# An antibody Fv against a bacterial Dabb family protein

Target sequence: MIHHIVLFRLKERSPFLIEKMVDRLKTLEGKIELIRSFEVGFDQVKGDRSYDIALTAKFNTFGDLRAYQDHPAHVEVAERISKGCDSVVVVDYEIKSEQEILDCR

Starting Fv, numbered sequentially along each chain: VH: QVQLVQSGAEVKKPGSSVKVSCKASGYTFTAAMINWVRQAPGQGLEWMGRVFPEDDDTDYAEKFKKRVTITADKSTSTAYMELSSLRSEDTAVYYCARLPNWEFRRSYWGQGTLVTVSS VL: EIVLTQSPDFQSVTPKEKVTITCSANSAVTNIYWYQQKPDQSPKLWVHGNTNLASGVPSRFSGSGSGTDFTLTINSLEAEDAATYYCHHGLGDPLTFGGGTKVEIK

Computed backbone of the complex, before any changes:
Amino acid sequence: MIHHIVLFRLKERSPFLIEKMVDRLKTLEGKIELIRSFEVGFDQVKGDRSYDIALTAKFNTFGDLRAYQDHPAHVEVAERISKGCDSVVVVDYEIKSEQEILDCR
Amino acid sequence: QVQLVQSGAEVKKPGSSVKVSCKASGYTFTAAMINWVRQAPGQGLEWMGRVFPEDDDTDYAEKFKKRVTITADKSTSTAYMELSSLRSEDTAVYYCARLPNWEFRRSYWGQGTLVTVSS
Amino acid sequence: EIVLTQSPDFQSVTPKEKVTITCSANSAVTNIYWYQQKPDQSPKLWVHGNTNLASGVPSRFSGSGSGTDFTLTINSLEAEDAATYYCHHGLGDPLTFGGGTKVEIK
Repeated sequence: MIHHIVLFRLKERSPFLIEKMVDRLKTLEGKIELIRSFEVGFDQVKGDRSYDIALTAKFNTFGDLRAYQDHPAHVEVAERISKGCDSVVVVDYEIKSEQEILDCR
Repeated sequence: QVQLVQSGAEVKKPGSSVKVSCKASGYTFTAAMINWVRQAPGQGLEWMGRVFPEDDDTDYAEKFKKRVTITADKSTSTAYMELSSLRSEDTAVYYCARLPNWEFRRSYWGQGTLVTVSS
Repeated sequence: EIVLTQSPDFQSVTPKEKVTITCSANSAVTNIYWYQQKPDQSPKLWVHGNTNLASGVPSRFSGSGSGTDFTLTINSLEAEDAATYYCHHGLGDPLTFGGGTKVEIK
């Protein structure tokens, strides 16, 4: 299981633009069957190190993550989002389910 | 395979216009932006603008904003770049391209179209 | 607008020696991309995300840097590496390229 975490910082950090971008990211849910879980939220603390939007998603494999990145629905959303951002950062890592850990014993 | 195939070379007189085509295949044309980048002889790459074919949303570099029009035709999967009021310094190779972003780790470029502006 | 300044504009290097190309931004950028272009060819994506080699790029190439200062390195120059290299920043609007660095075999 792959955990995909993306943080977005908007060039213009208004509540309206943040909400619009969150809504656009949420359109990915249900369009791409490779996504095992999906969540989008906006920052509510607004600290000095805060970004504006977080996306978290899970995939079965790194191959599925790459197919997600190449999917037309994702390509369209990512290109529209990139116009409004001045920073985007990502972390991707493998996790094992509790059942997968038990099955390996 | 993704391909971007451009129209052929053109020779133009100063003051005229040129319209370069870029036919896309191998991907969902409406899902990705088409960028236009030019390169004068012996010079670097210069971004001119881009279009989102789904809704014709466009962005232009300030230098070209008053002379360039970038369009897309969804029915033929073809993007166009029109540059008006041509000058000798507009002599360049013009490329269409899909450029990478924070999640898209590839780029695809047309073969380039030489536009020569001379009297 | 992000202005990317490459240095040097040109270098002629003996085969097997190290090549270093720099790209400096006028303000901090998250990611830059590097392109290789040979005469009469379209540019090819060479490095993405500052450090990741594109498919098929030899391991003698490496990218590094963050913030405003980025570097492309060829640790042992081969004949086929003679080309012009461009850095690129593709987030936001407008998109920009560096002025290019031409690398030749001495």

All structures and outcomes here come from computer prediction, and none has been checked by experiment.

## The heavy-chain loops and the helical face

The first candidate carries heavy-chain D55N and E103F. Predicted binding after these replacements is sharply reduced. In the starting design, D55 in CDR-H2 forms a salt bridge with target R80, while E103 in CDR-H3 hydrogen-bonds to target H4 and Q69 and rests against H74. The candidate has no reliable pose, so its contacts cannot be read. Removing two charged anchors together is a plausible cause, and the start remains the working design.

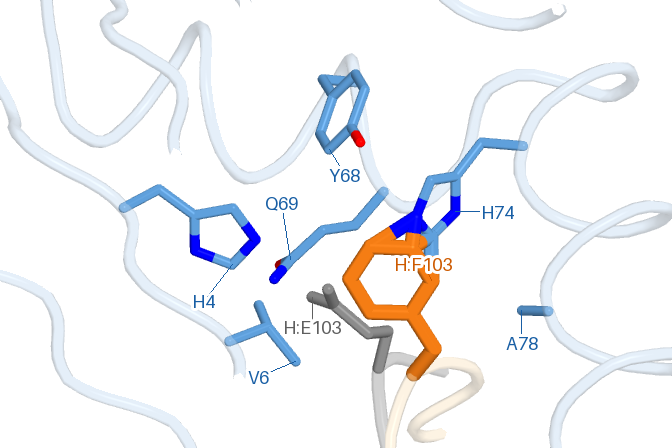
Heavy-chain E103F near target H4, Q69 and H74, with the old side chain gray, the new one orange and target residues blue. Only one of the repeated predictions is pictured each time, with dashes for its possible hydrogen bonds; the text follows the consensus of the predictions, so the two can differ.

Should the binder carry light-chain N31G and D93M, its affinity is expected to hold about steady. N31 in CDR-L1 only grazes target V88, and glycine keeps no consistent contact. In CDR-L3, methionine brushes target K11 and K83 as lightly as aspartate does. Both side chains seem peripheral, and neither replacement is kept.

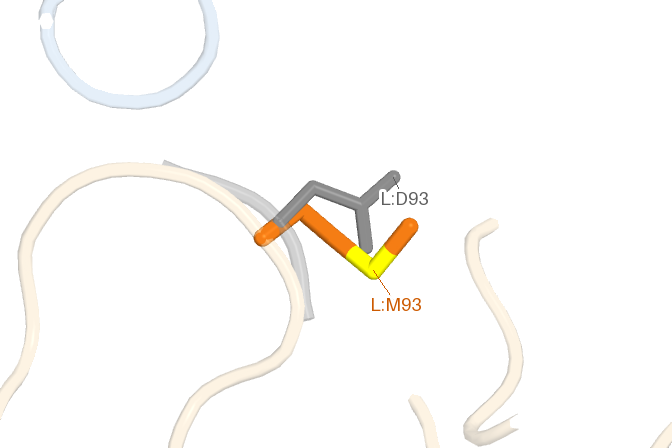
Light-chain D93M, with no target residue near enough to draw.

With heavy-chain E54Y and F104G, modelled binding drops. Tyrosine in CDR-H2 lies against target E76, which the glutamate hardly reaches, and glycine in CDR-H3 gives up a faint contact with target D70. Some contacts appear elsewhere, but heavy-chain T28 and A31 both leave target P72. Glycine may loosen the loop, though its effect cannot be separated from the tyrosine's.

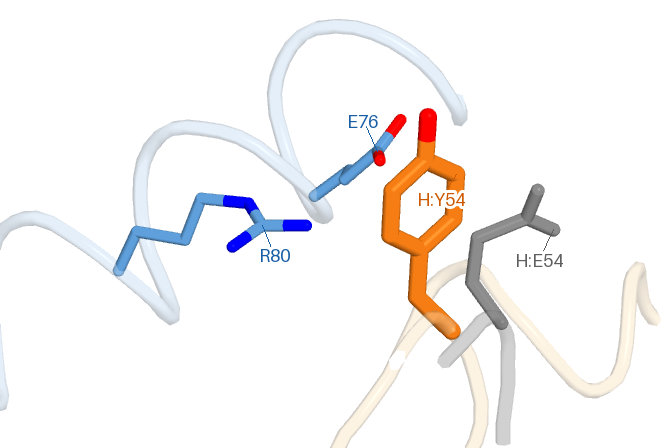
Heavy-chain E54Y beside target E76 and R80.

If heavy-chain A32M and D59R are introduced, the prediction is impaired binding. Methionine in CDR-H1 reaches target V75, E76 and E79 more fully than alanine, but its neighbors lose target P72. Arginine in CDR-H2 forfeits the salt bridge from D59 to target K83 and finds no lasting partner. A positive charge probably suits that lysine poorly.

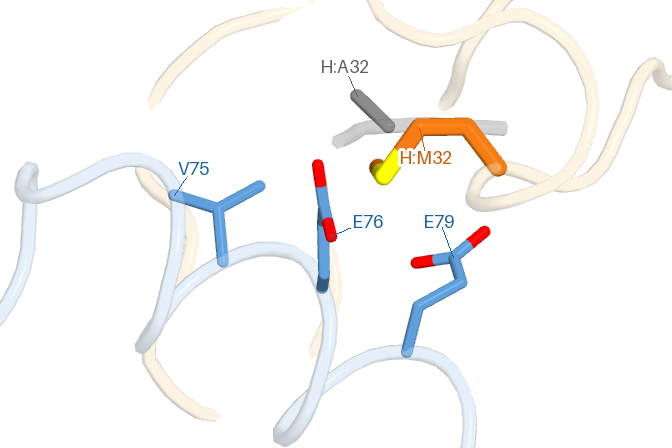
Heavy-chain A32M against target V75, E76 and E79.

Binding after heavy-chain A32P and E54K is predicted to improve. Proline settles against target V75 and E79, and neighboring A31 also gains V75. Lysine replaces an acid on the fringe of target E76 with a salt bridge to it. Better charge matching and a stiffer CDR-H1 may together outweigh three hydrogen bonds lost elsewhere. Both replacements enter the working design.

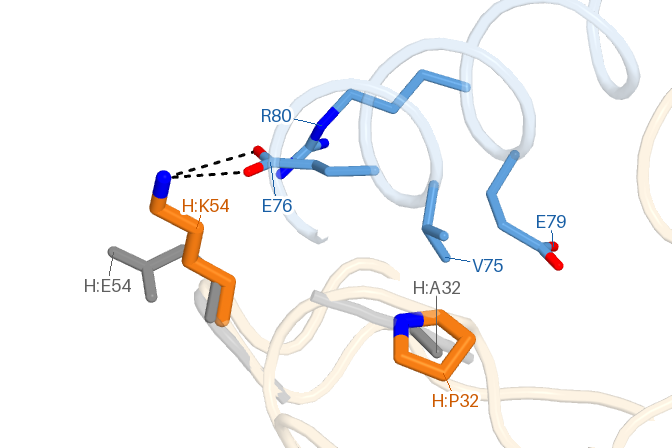
Heavy-chain A32P and E54K with target V75, E76, E79 and R80.

Should the binder carry heavy-chain T28Q and D59P, its computed affinity falls steeply. T28 in CDR-H1 rests on target P72, whereas glutamine meets D70 in a shifted pose, and heavy-chain A31 and P32 lose their nonpolar contacts with target V75. Proline at 59 abandons target K83 and could also distort the backbone. The working design stands.

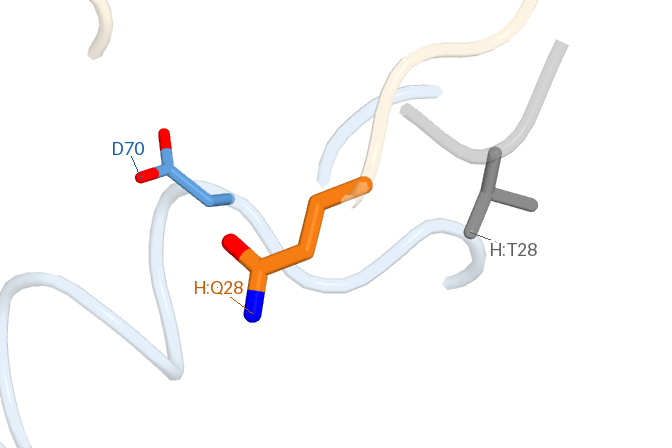
Heavy-chain T28Q near target D70, with the old binder laid onto the new pose.

## CDR-H1, CDR-H2 and the edge of CDR-L3

The next candidate pairs heavy-chain F52L with light-chain D93S, and modelled binding rises. Phenylalanine in CDR-H2 spans target E76, E79 and R80, while leucine touches only R80. Yet heavy-chain D57 gains a salt bridge to R80, and the backbones of heavy-chain M33 and T58 bond to target E79 and K83. The smaller side chain may let these polar groups approach. Serine preserves the backbone hydrogen bond that D93 now makes to target K11. Both replacements are carried forward.

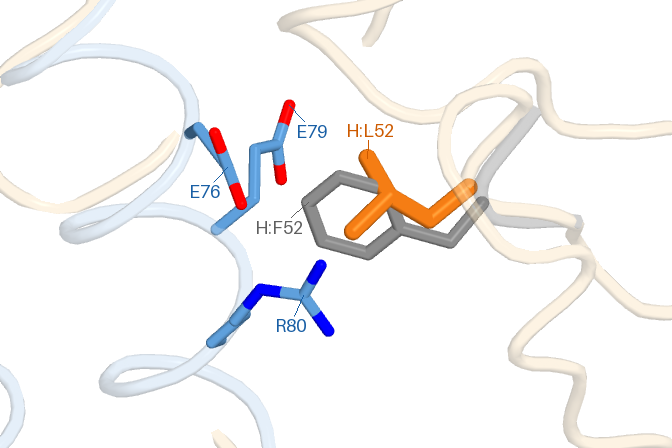
Heavy-chain F52L beside target E76, E79 and R80.

If heavy-chain M33Y and D55S are introduced, binding is expected to weaken. Tyrosine in CDR-H1 reproduces methionine's contacts with target E79, while serine reduces the salt bridge with target R80 to a hydrogen bond. Light-chain L91 also loses target C85 and V88. The missing charge is a reasonable suspect, though the bulky ring may contribute.

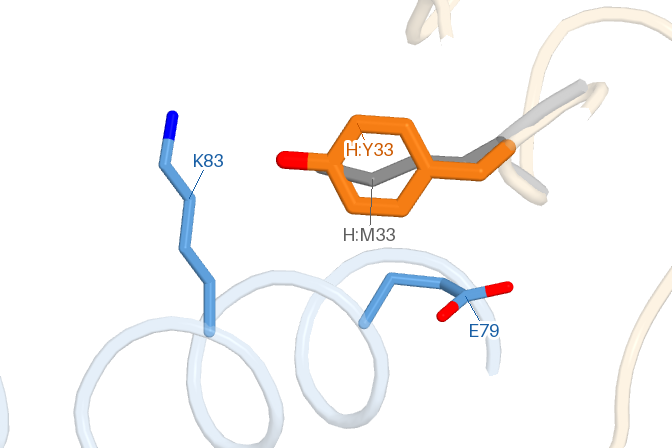
Heavy-chain M33Y near target E79 and K83.

Predicted binding after heavy-chain L52F and light-chain S93T is reduced. The restored ring regains target E76, but the bonds from heavy-chain D57 to target R80 and from heavy-chain T58 to target K83 disappear again. Threonine holds target K11 through its backbone, just as serine does. This supports leucine at 52, although position 93 changes in both comparisons.

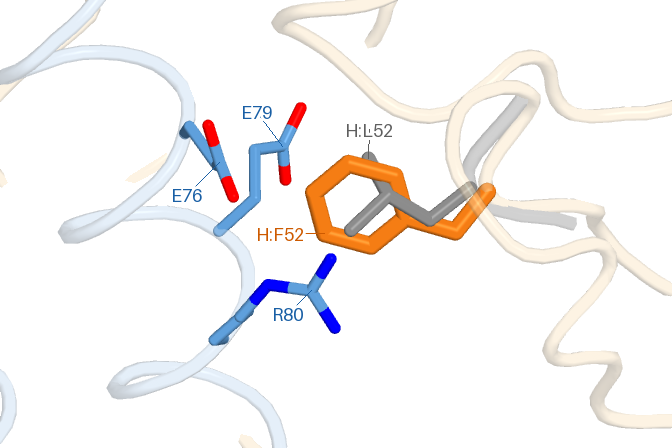
Heavy-chain L52F with target E76, E79 and R80.

Should the binder carry heavy-chain A31V and light-chain S93G, its affinity is predicted to fall. Valine keeps target V75 but trades P72 for E76, and heavy-chain T28 loses P72 too. The heavy-chain T58 and D59 bonds to target K83 also break. Since glycine retains the backbone bond to target K11, crowding by valine is the more apparent explanation.

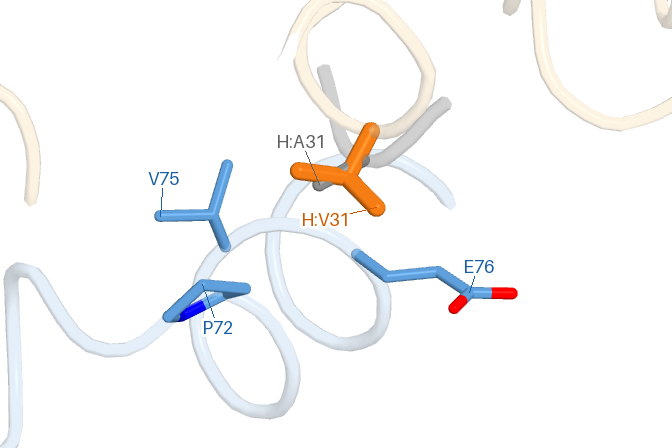
Heavy-chain A31V among target P72, V75 and E76.

With heavy-chain M33N and R106P, computed binding rises. Asparagine keeps methionine's backbone bond and close contact with target E79 and adds a side-chain hydrogen bond, a natural fit between amide and carboxylate. Proline in CDR-H3 gives up the salt bridge to target D70, and those from heavy-chain D57 to target R80 and heavy-chain D59 to target K83 also go. The new bond or a stiffer loop may compensate, but contacts alone do not explain the gain. The working design takes both replacements.

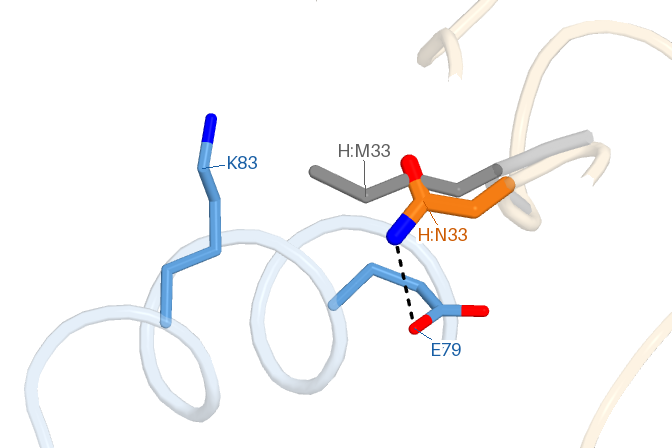
Heavy-chain M33N beside target E79 and K83.

## CDR-L3, the target strand and the flanking loops

If heavy-chain D55E and light-chain L91H are introduced, the prediction is a severe loss of binding. Glutamate still pairs with target R80, but its extra length brings it near the like charge of target E76. L91 in CDR-L3 covers target S82 and C85 through V88, whereas histidine retains only D86. Heavy-chain W102 also slips away from target F8 and A78. Repulsion and a disrupted hydrophobic patch could both be responsible.

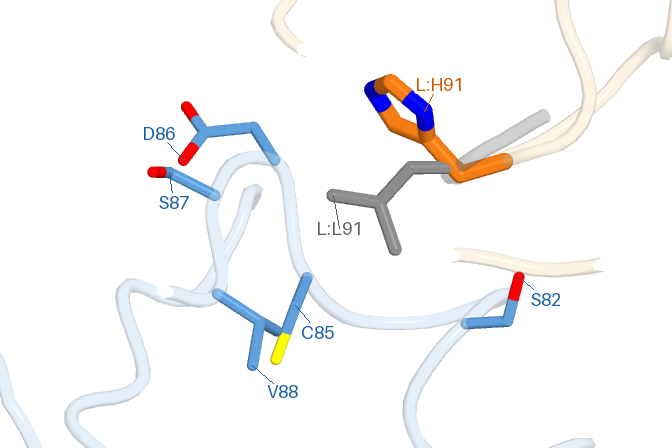
Light-chain L91H along target S82 and C85 through V88.

Binding after light-chain L91M and S93F is reduced in the model. Methionine keeps most of leucine's contacts but misses target S82. Phenylalanine adds nothing to the backbone bond with target K11, and heavy-chain D59 regains its salt bridge to target K83. Branched leucine may fit better, though these small changes do not fully account for the decline.

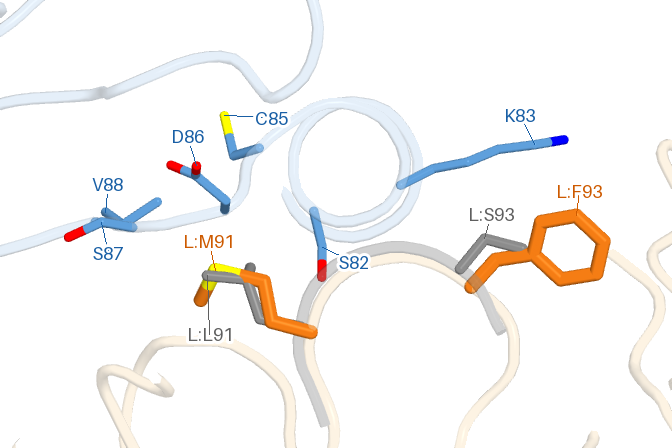
Light-chain L91M and S93F near target S82, K83 and C85 through V88.

Should the binder carry heavy-chain D57E and N101Y, its predicted affinity stays about level. Glutamate in CDR-H2 reaches both target R80 and K83, where aspartate pairs only with K83. Tyrosine in CDR-H3 exchanges a hydrogen bond with target E79 for contact with A78 and E79. Gains and losses may cancel, and neither replacement is adopted.

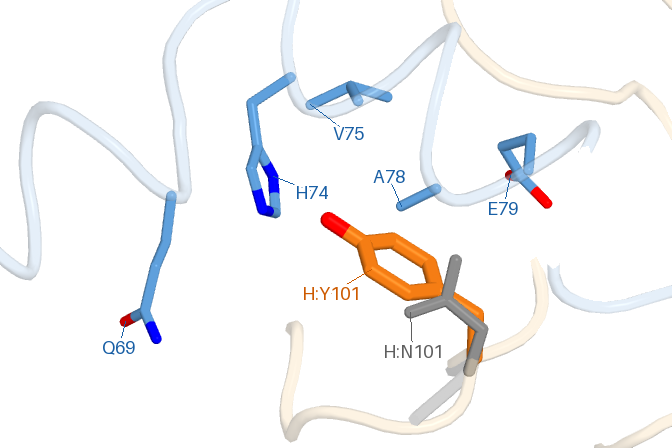
Heavy-chain N101Y near target H74, V75, A78 and E79.

With heavy-chain N101D and light-chain G92L, modelled binding drops sharply. Aspartate puts a negative charge beside target E79, where asparagine offers a hydrogen bond. Leucine in CDR-L3 touches target K11, C85 and D86 but loses glycine's backbone-to-backbone bond with target S82. Either could be costly, since one invites repulsion and the other adds bulk where the backbones meet.

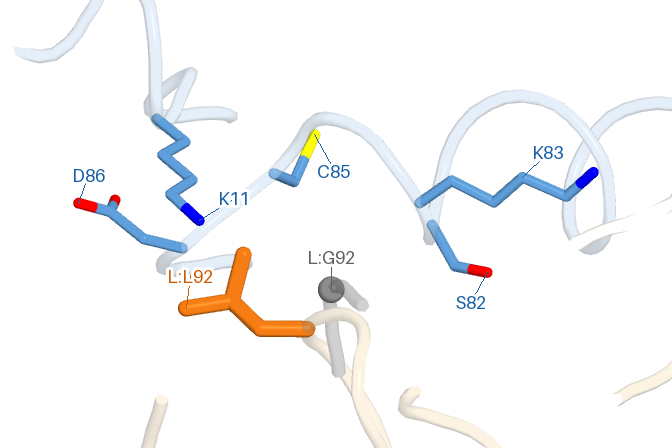
Light-chain G92L among target K11, S82, C85 and D86.

If heavy-chain K54S and light-chain T30V are introduced, little change in binding is expected. Serine swaps the salt bridge to target E76 for hydrogen bonds with E76 and R80, suggesting that a positive charge is not essential there. Valine in CDR-L1 trades threonine's hydrogen bond with target S87 for nonpolar contact with V89. The working design stays as it is.

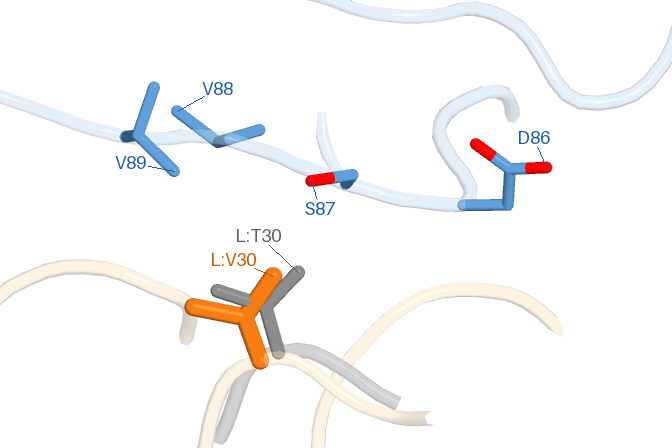
Light-chain T30V beside target D86 through V89.

Predicted binding after heavy-chain A31L and R105F is reduced. Leucine keeps target P72 but exchanges V75 for E76, and heavy-chain T28 loses P72, as it does with valine at 31. Position 105 in CDR-H3 stays marginal, skimming target R66 instead of D70. Light-chain T30 also loses its hydrogen bond to target S87. Bulk at 31 again seems unhelpful, though it is never tested alone.

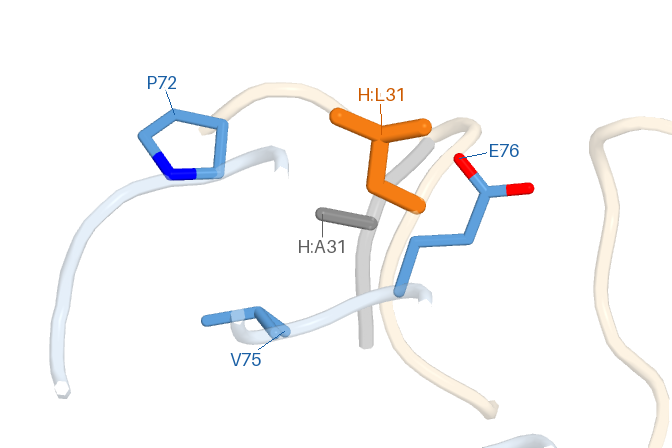
Heavy-chain A31L with target P72, V75 and E76.

## The whole interface

The best design carries heavy-chain A32P, M33N, F52L, E54K and R106P with light-chain D93S. It is predicted to bind far better than the start, with a confidently modelled interface.

Final sequence: VH: QVQLVQSGAEVKKPGSSVKVSCKASGYTFTAPNINWVRQAPGQGLEWMGRVLPKDDDTDYAEKFKKRVTITADKSTSTAYMELSSLRSEDTAVYYCARLPNWEFRPSYWGQGTLVTVSS VL: EIVLTQSPDFQSVTPKEKVTITCSANSAVTNIYWYQQKPDQSPKLWVHGNTNLASGVPSRFSGSGSGTDFTLTINSLEAEDAATYYCHHGLGSPLTFGGGTKVEIK

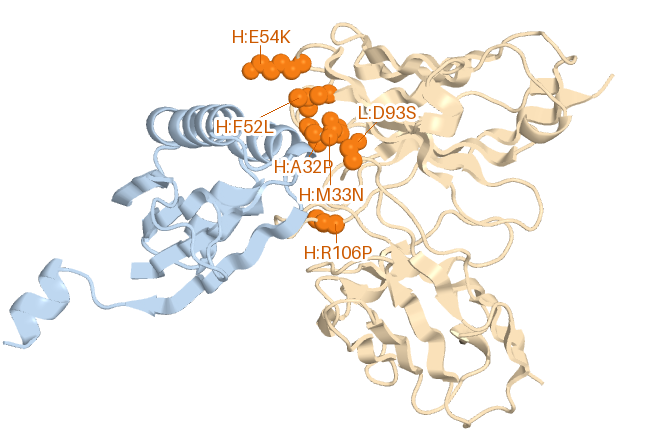
The final complex, with the target pale blue, the binder pale orange and side chains that differ from the start as orange spheres.

Replacements are always tested in pairs, so preferences at single positions remain inferences. The predictions favor a hydrophobic center, with heavy-chain W102 against target F8, A78, I81, S82 and V88, and light-chain L91 along target C85 through V88. Beside it, light-chain G92 bonds to the backbone of target S82, and light-chain S93 reaches target K11 through its own backbone.

Along the helical face, they favor compact heavy-chain residues: T28, A31 and P32 over target P72 and V75, and L52 against R80. The heavy chain's polar groups complement the target, with K54 at E76, the neutral amides of N33 and N101 at E79, D55 at R80, D57 and D59 near K83, and E103 at Q69 and H74.

The changes to avoid, on these predictions, are extra bulk at heavy-chain 31 and 52 or light-chain 92, loss of light-chain L91, removal of the heavy-chain acids at 55, 59 and 103, and new negative charge close to target E76 or E79.